Designing a nanobody against a YCII-related domain protein

A surface that mixes acidic side chains, an exposed tryptophan and the edge of a beta strand poses a chemical problem: a binder must cover nonpolar atoms while compensating polar groups for the water they lose. The site considered here belongs to a YCII-related domain-containing protein from Pseudomonadota. All structures and binding effects are computed predictions, with no experimental measurements behind them.

Target sequence: MPQYIVICRMQDPLDPELQRKRAELRPAHIEGASKLQAEGKLLLGGMVQDEAGNPAGSGCICNFDNEAALWEWLDNDPWMLGGVWHSVEVIPFKVAEHYLKH

Starting nanobody: QVQLVESGGGSVQAGGSLRLSCAASGRTTSLRMMAWFRQAPGKERENVAVIRRNGDITYYAESVKGRFTISRDNAKNTVYLQMNSLKPEDTAVYYCAANRIYIHYENDEEEIAYWGQGTQVTVSS

Predicted structure:
Amino acid sequence: MPQYIVICRMQDPLDPELQRKRAELRPAHIEGASKLQAEGKLLLGGMVQDEAGNPAGSGCICNFDNEAALWEWLDNDPWMLGGVWHSVEVIPFKVAEHYLKH
Amino acid sequence: QVQLVESGGGSVQAGGSLRLSCAASGRTTSLRMMAWFRQAPGKERENVAVIRRNGDITYYAESVKGRFTISRDNAKNTVYLQMNSLKPEDTAVYYCAANRIYIHYENDEEEIAYWGQGTQVTVSS
């Protein structure tokens, strides 16, 4: 199954209205992310931070059948729909075998 | 390492149509989106439309909705802008744009990595 690094960034992490919207939509985002984790699609997820430690976006390592399936998730995430995610970088990836030996 | 070449510009009467093309060459498989921008005389360059590599259209400027259609032919590495019901206000230099990073909704010109040289569109009353 293809793997990806995905990095989503906020346009302006210093905008207090954008931070409020991010926080407001976060429970719905977490619900969706928990479902993906349970399905084995989300391997690792986290908050991208600016240099001061403020929320500035999201990062993940994930599995999807293809990039189209990945974009179906991204397009329906509450943070995408709400404009919290401004830019999206998708990097084809392969987890090193060492980390698969658990 | 990506080059973009626009064609199809010209002069047309109001109410007419034009189809712009943008051929991409070089390392095009890394591109995640392509877009059209335009710059009218004395104005800032503005985003007209955005299309992702998979063909999803994610943005049209309000001033062109219902009249302009962005599309792509991946086999030819070419993106198109079909412009119908043209108005004098559509007179501008039209630029093809591309990025390796997808920028959601309206893009600012500072966010774009690759630009074409531009093609002039002139719409007469």
């Amino acid at each position: 199954m293809p793997q990806y690094i995905v990095i989503c960034r906020m346009q302006d992490p210093l905008d207090p209205e954008l931070q409020r919207k991010r926080a407001e939509l976060r429970p719905a985002h977490i619900e969706g992310a928990s479902k993906l984790q349970a399905e084995g699609k989300l391997l690792l997820g986290g908050m991208v931070q600016d240099e001061a430690g403020n929320p500035a976006g999201s990062g993940c390592i994930c599995n999807f059948d293809n990039e189209a399936a990945l974009w179906e998730w991204l397009d329906n995430d509450p943070w995408m729909l709400g404009g919290v995610w401004h830019s999206v970088e998708v990097i084809p990836f392969k987890v090193a075998e060492h980390y698969l030996k658990h | 390492q990506v080059q973009l070449v626009e064609s199809g510009g010209g002069s047309v009467q109001a109410g007419g149509s034009l189809r712009l093309s943008c051929a991409a060459s070089g390392r095009t498989t890394s591109l995640r989106m392509m877009a059209w921008f335009r710059q009218a005389p004395g104005k800032e360059r503005e985003n007209v439309a955005v299309i992702r590599r998979n063909g999803d259209i994610t943005y049209y400027a309000e001033s062109v909705k219902g009249r302009f259609t962005i599309s792509r032919d991946n086999a030819k590495n070419t993106v198109y802008l079909q412009m119908n019901s043209l108005k004098p206000e559509d007179t501008a230099v039209y630029y093809c744009a591309a990025n390796r990073i997808y920028i959601h909704y309206e893009n600012d010109e500072e966010e774009i990595a690759y630009w074409g040289q531009g093609t002039q569109v002139t719409v007469s009353s």

Numbering runs sequentially along each chain, without an antibody scheme, and residues belong to the nanobody unless identified as the target's. At the start, R32 in CDR1 and R53 in CDR2 form salt bridges with target E67, while R52 in CDR2 meets target W71 and D75. CDR3 residues I101 to H104 run alongside the target strand from H86 to E89. This design is the first running best.

The mutation R32K ranks far worse than the start. Arginine pairs with target E67 and hydrogen bonds to the backbone of target V90, whereas the lysine variant cannot be placed reliably on the target. Positive charge alone appears insufficient here.

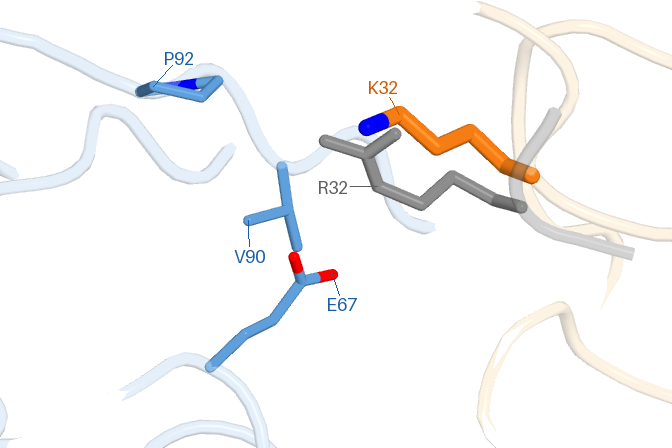
R32K near target E67, V90 and P92, with the old side chain gray, the new one orange and target residues blue. These views use one predicted model apiece and draw its polar contacts as dashes; the text follows the consensus of the predictions, so the two can differ.

I101N, in CDR3, brings a large predicted loss. Isoleucine rests against target E89, and with asparagine no dependable binding arrangement emerges. Glutamate has a nonpolar stem beneath its charge, which may favor a hydrocarbon neighbor.

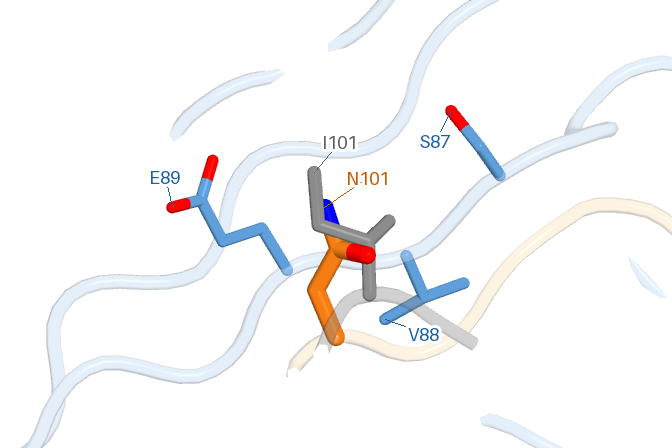
I101N laid onto the earlier design's pose, beside target S87, V88 and E89.

Y102F underperforms badly in silico. Tyrosine lies against target W71 and V88, and its backbone hydrogen bonds to that of V88. Removing only the hydroxyl leaves the docking uncertain, a sensitivity these contacts do not explain.

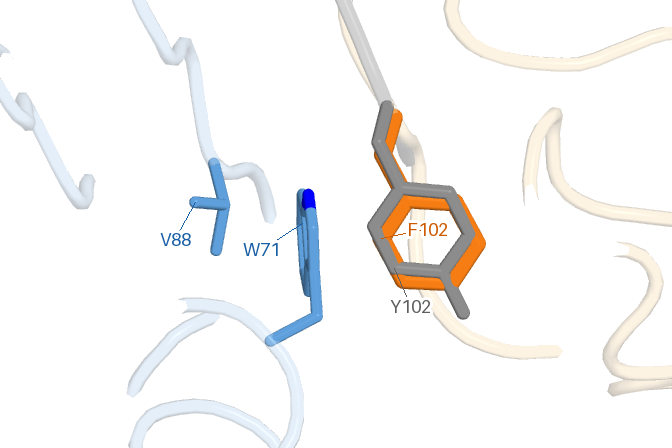
Y102F with target W71 and V88.

I103F is predicted to destabilize the complex greatly. Isoleucine fits against target H86 and S87, but the phenylalanine variant has no well-defined placement. The ring may be the wrong shape for a position so close to the target strand.

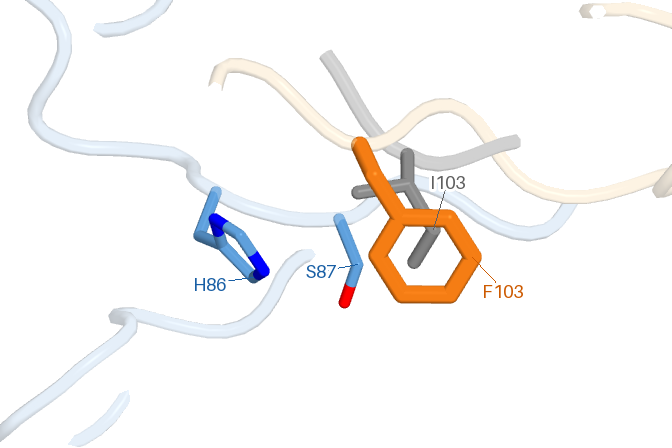
I103F beside target H86 and S87.

Y102Q ranks far below the running best. Glutamine offers polarity but lacks the ring that meets target W71 and V88, and the modelled complex becomes unreliable. Together with Y102F, this suggests that neither a ring nor a polar tip suffices alone.

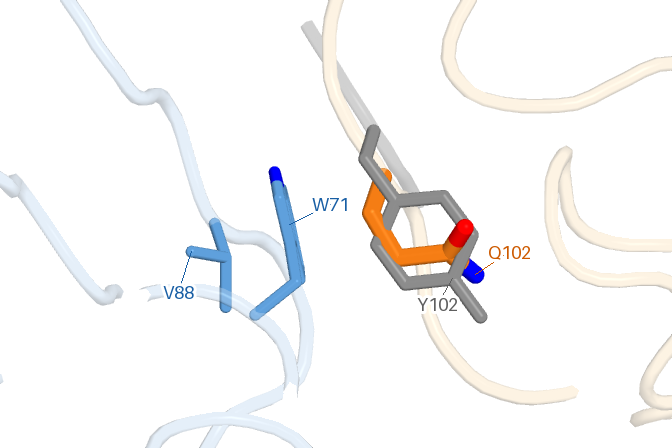
Y102Q with target W71 and V88.

With R32N, the predicted loss is large. No trustworthy complex emerges, plausibly because short, neutral asparagine cannot reproduce arginine's salt bridge to target E67. The starting design remains the running best.

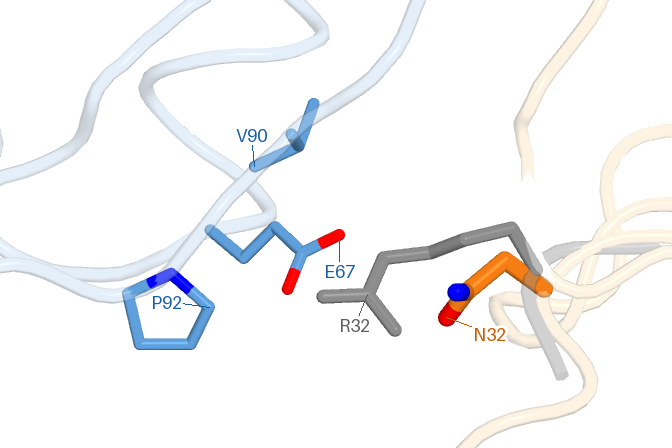
R32N laid onto the earlier design's pose, near target E67, V90 and P92.

N54F, in CDR2, outperforms the running best in silico. Asparagine has no persistent contact with the target, while phenylalanine settles against target helix residues E67, A68 and W71. The gain probably comes from burying more of this helix without sacrificing an existing interaction. N54F is carried forward.

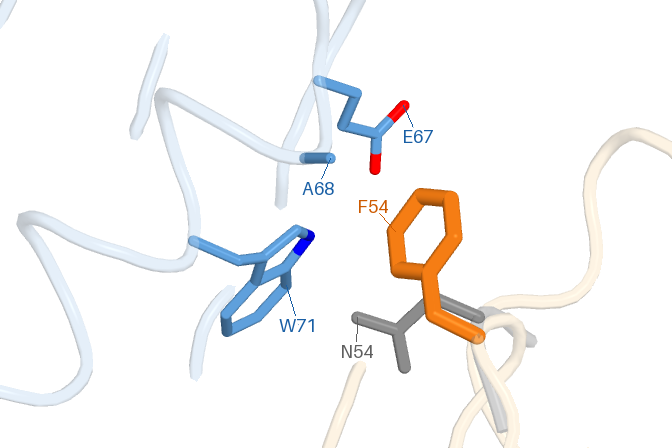
N54F with target E67, A68 and W71.

H104N ranks about level with the running best. Histidine leans on target M80 and H86. Asparagine keeps the packing and backbone pairing with target H86, but trades packing against target M80 for hydrogen bonds to the target backbone at M80 and W85. Y105 also gains a hydrogen bond to the backbone of target L81. The exchanges seem to cancel, and the variant is set aside.

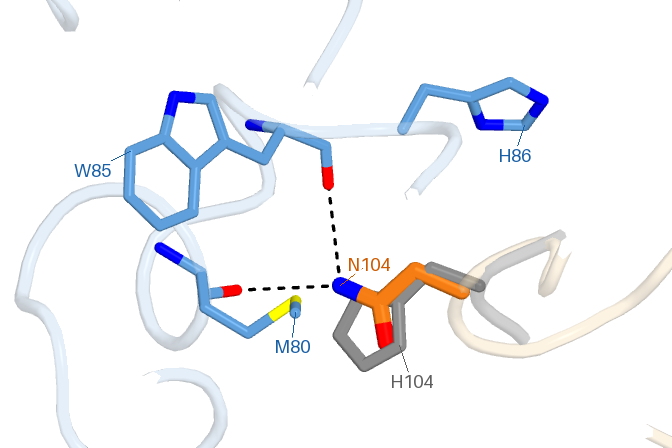
H104N with target M80, W85 and H86.

E106I, in CDR3, yields a predicted gain and is kept. Glutamate only grazes target H86, and isoleucine has no lasting target contact, so the benefit is probably indirect. Elsewhere, R100 gains a salt bridge with target E89 and N107 a hydrogen bond to target Q11. D56 no longer sits near the like charge of target D75, although R53 loses its bridge to target E67. Removing a negative charge may suit this acidic site, or let the loop settle differently.

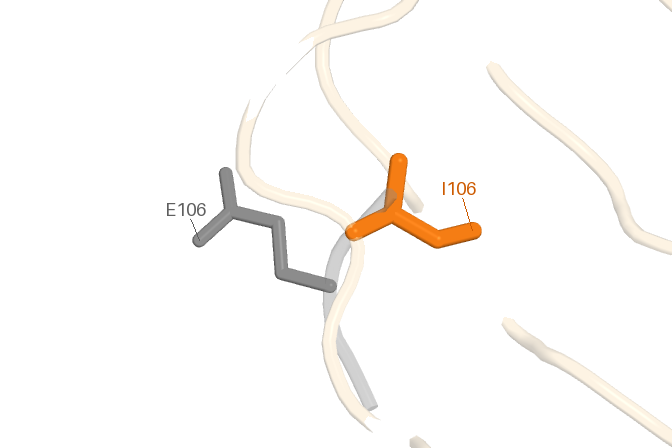
E106I, with no target residue close enough to be drawn.

R32V ranks worse than the running best, which now carries N54F and E106I. Valine touches target W71 but gives up the salt bridge to target E67. Although R53 regains its own bridge there, F54 loses contact with target A68 and W71, and R100 with target E89. The new nonpolar contact apparently cannot cover these costs.

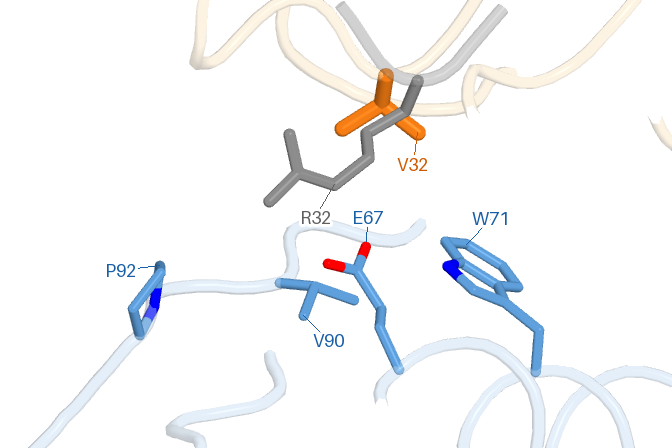
R32V among target E67, W71, V90 and P92.

R52L is predicted to destabilize the complex severely. Arginine both lies against target W71 and pairs with target D75, and the leucine variant finds no convincing fit. Leucine could supply nonpolar surface, so the missing charge and reach are the likely problem.

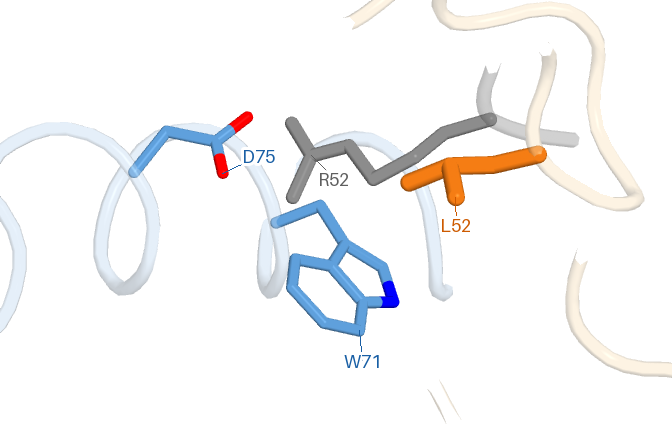
R52L with target W71 and D75.

Y105D, in CDR3, underperforms in silico. The backbone hydrogen bond to target H86 gives way to a glancing contact, while F54 loses target A68 and Y102 loses target V88. Aspartate has the same backbone atoms as tyrosine, so its side chain probably acts by shifting the loop.

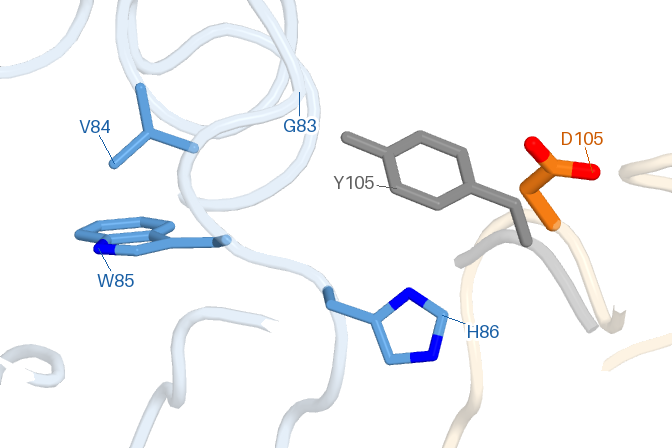
Y105D near target G83, V84, W85 and H86.

R32K, now made in the updated running best, again ranks far worse. This time lysine keeps the salt bridge to target E67, but contacts disappear between F54 and target A68, R100 and target E89, and Y102 and target V88. Arginine's longer reach and flat guanidinium group may hold the nanobody in a more favorable orientation.

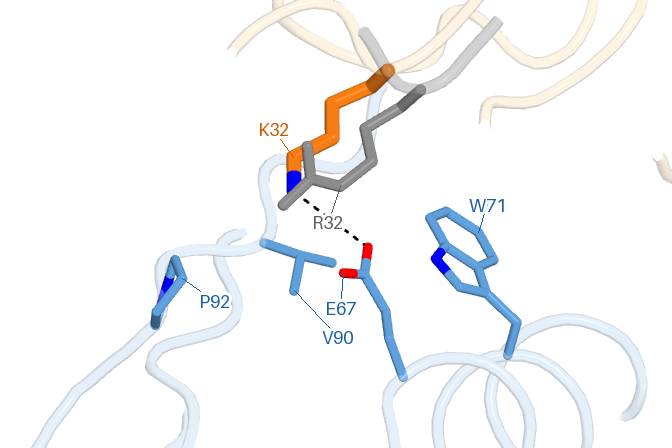
R32K among target E67, W71, V90 and P92.

Y102I produces a large predicted loss. Isoleucine retains contact with target W71 and the backbone bond to target V88, but no longer packs against that valine, and R100 loses its bridge to target E89. A compact, branched side chain seems unable to fill the space that tyrosine spans.

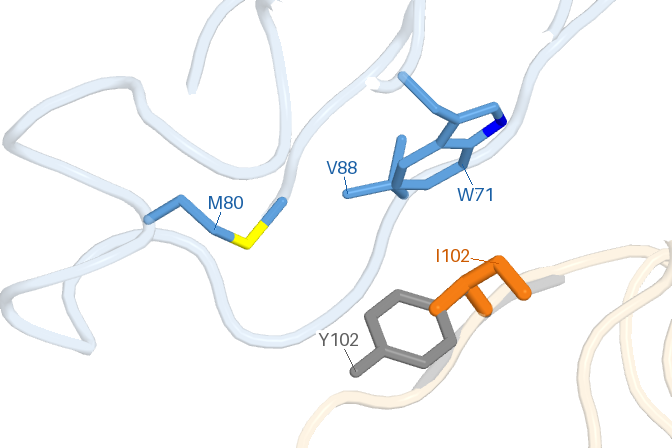
Y102I with target W71, M80 and V88.

F54M underperforms by a wide margin in silico. Phenylalanine covers target E67, A68 and W71, whereas methionine leaves the nanobody's placement in doubt. A rigid ring may suit this helix better than a flexible chain, though lost packing cannot be the whole explanation, since the start docks with asparagine here.

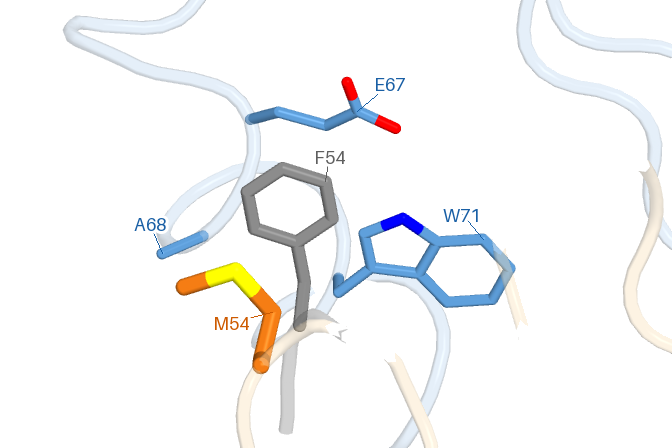
F54M laid onto the earlier design's pose, with target E67, A68 and W71.

I103A ranks far worse. Alanine removes most of the side chain that rests on target H86, and no reliable docking remains. With phenylalanine also disfavored, this position appears to need something close to isoleucine's size and shape.

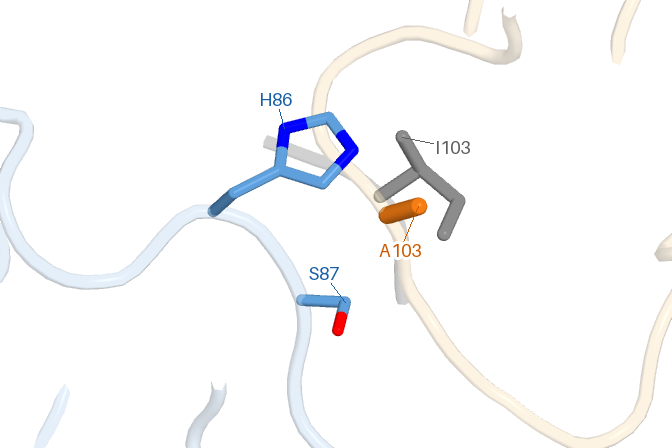
I103A beside target H86 and S87.

H104N, retried with E106I present, is predicted to stabilize the complex. Asparagine again hydrogen bonds to the target backbone at M80 and W85, but now also preserves histidine's packing against target M80, along with the contacts to target H86. Y102 shifts its packing from target V88 to M80, and R53 regains target E67, though F54 loses target A68 and D56 returns near target D75. The mutation is kept, and its earlier neutral result suggests that its value depends on the surrounding loop.

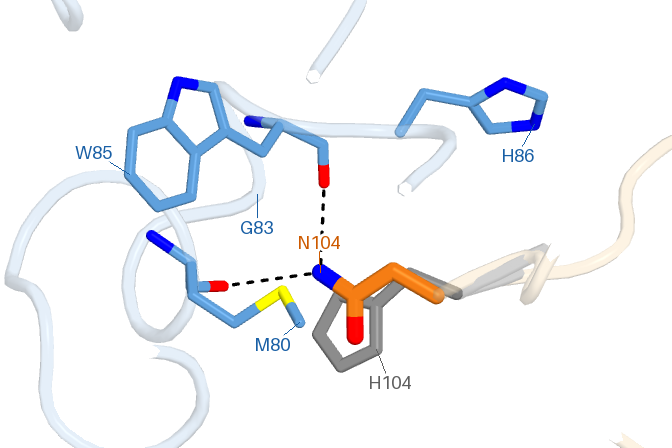
H104N with target M80, G83, W85 and H86.

N107T, in CDR3, ranks better and joins the running best. Both asparagine and threonine hydrogen bond to target Q11, and the new contact lies elsewhere, with E111 packing against target H86. Branched threonine may restrain the loop while preserving the polar interaction.

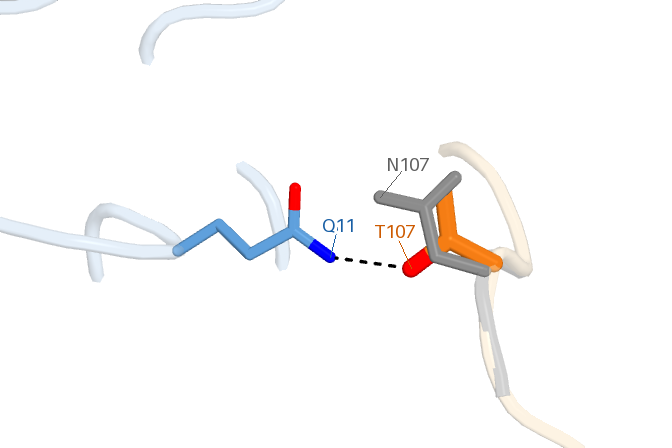
N107T with target Q11.

R32N, repeated in this background, gives a large predicted loss. Here arginine packs and forms a salt bridge with target E67, and bonds to the backbone of target V90. Asparagine merely brushes target E67, W71 and V90, and renewed contact between F54 and target A68 does not appear to compensate.

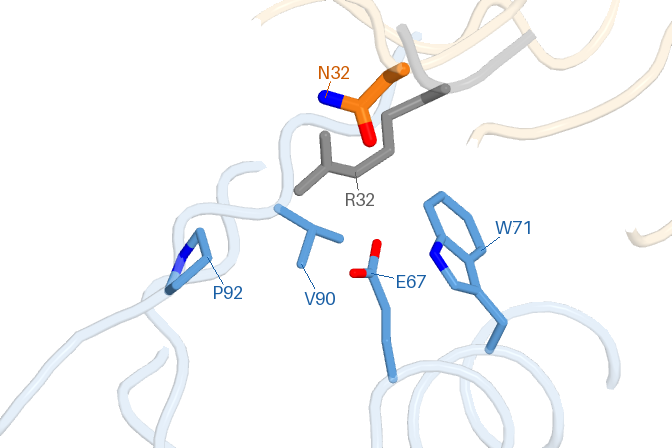
R32N among target E67, W71, V90 and P92.

The overall best design combines N54F, H104N, E106I and N107T. It ranks far better than the start, and its interface is predicted with confidence.

Final sequence: QVQLVESGGGSVQAGGSLRLSCAASGRTTSLRMMAWFRQAPGKERENVAVIRRFGDITYYAESVKGRFTISRDNAKNTVYLQMNSLKPEDTAVYYCAANRIYINYITDEEEIAYWGQGTQVTVSS

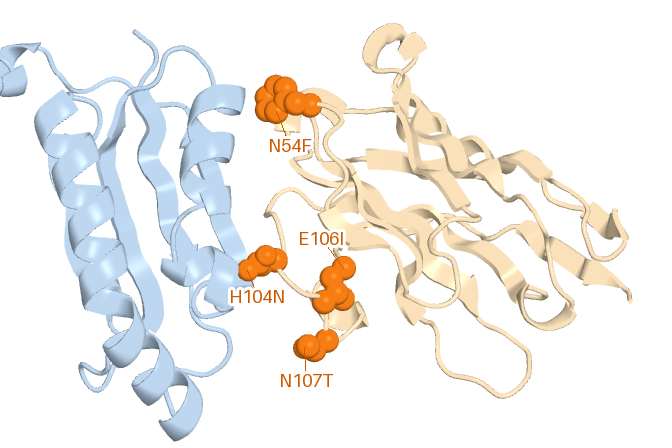
The whole final complex, with the target pale blue, the binder pale orange and side chains that differ from the start as orange spheres.

Against the target's acidic helix, the predictions favor long cationic side chains beside an aromatic ring: arginine at binder position 32 for target E67, arginine at 52 for target W71 and D75, and phenylalanine at 54 over target E67 and W71. Along the target strand, they favor I101, Y102 and I103 for close packing, with binder positions 102 and 104 pairing backbone to backbone with target V88 and H86.

Further along CDR3, the predictions favor tyrosine at 105, isoleucine over glutamate at 106 and, in that setting, small hydrogen-bonding side chains: asparagine at 104 for the target backbone and threonine at 107 for target Q11. They argue against acidic residues at binder positions 105 and 106, against resizing I103, and against shortening either R32 or R52. Even seemingly conservative swaps, such as R32K and Y102F, carry large predicted losses at this site.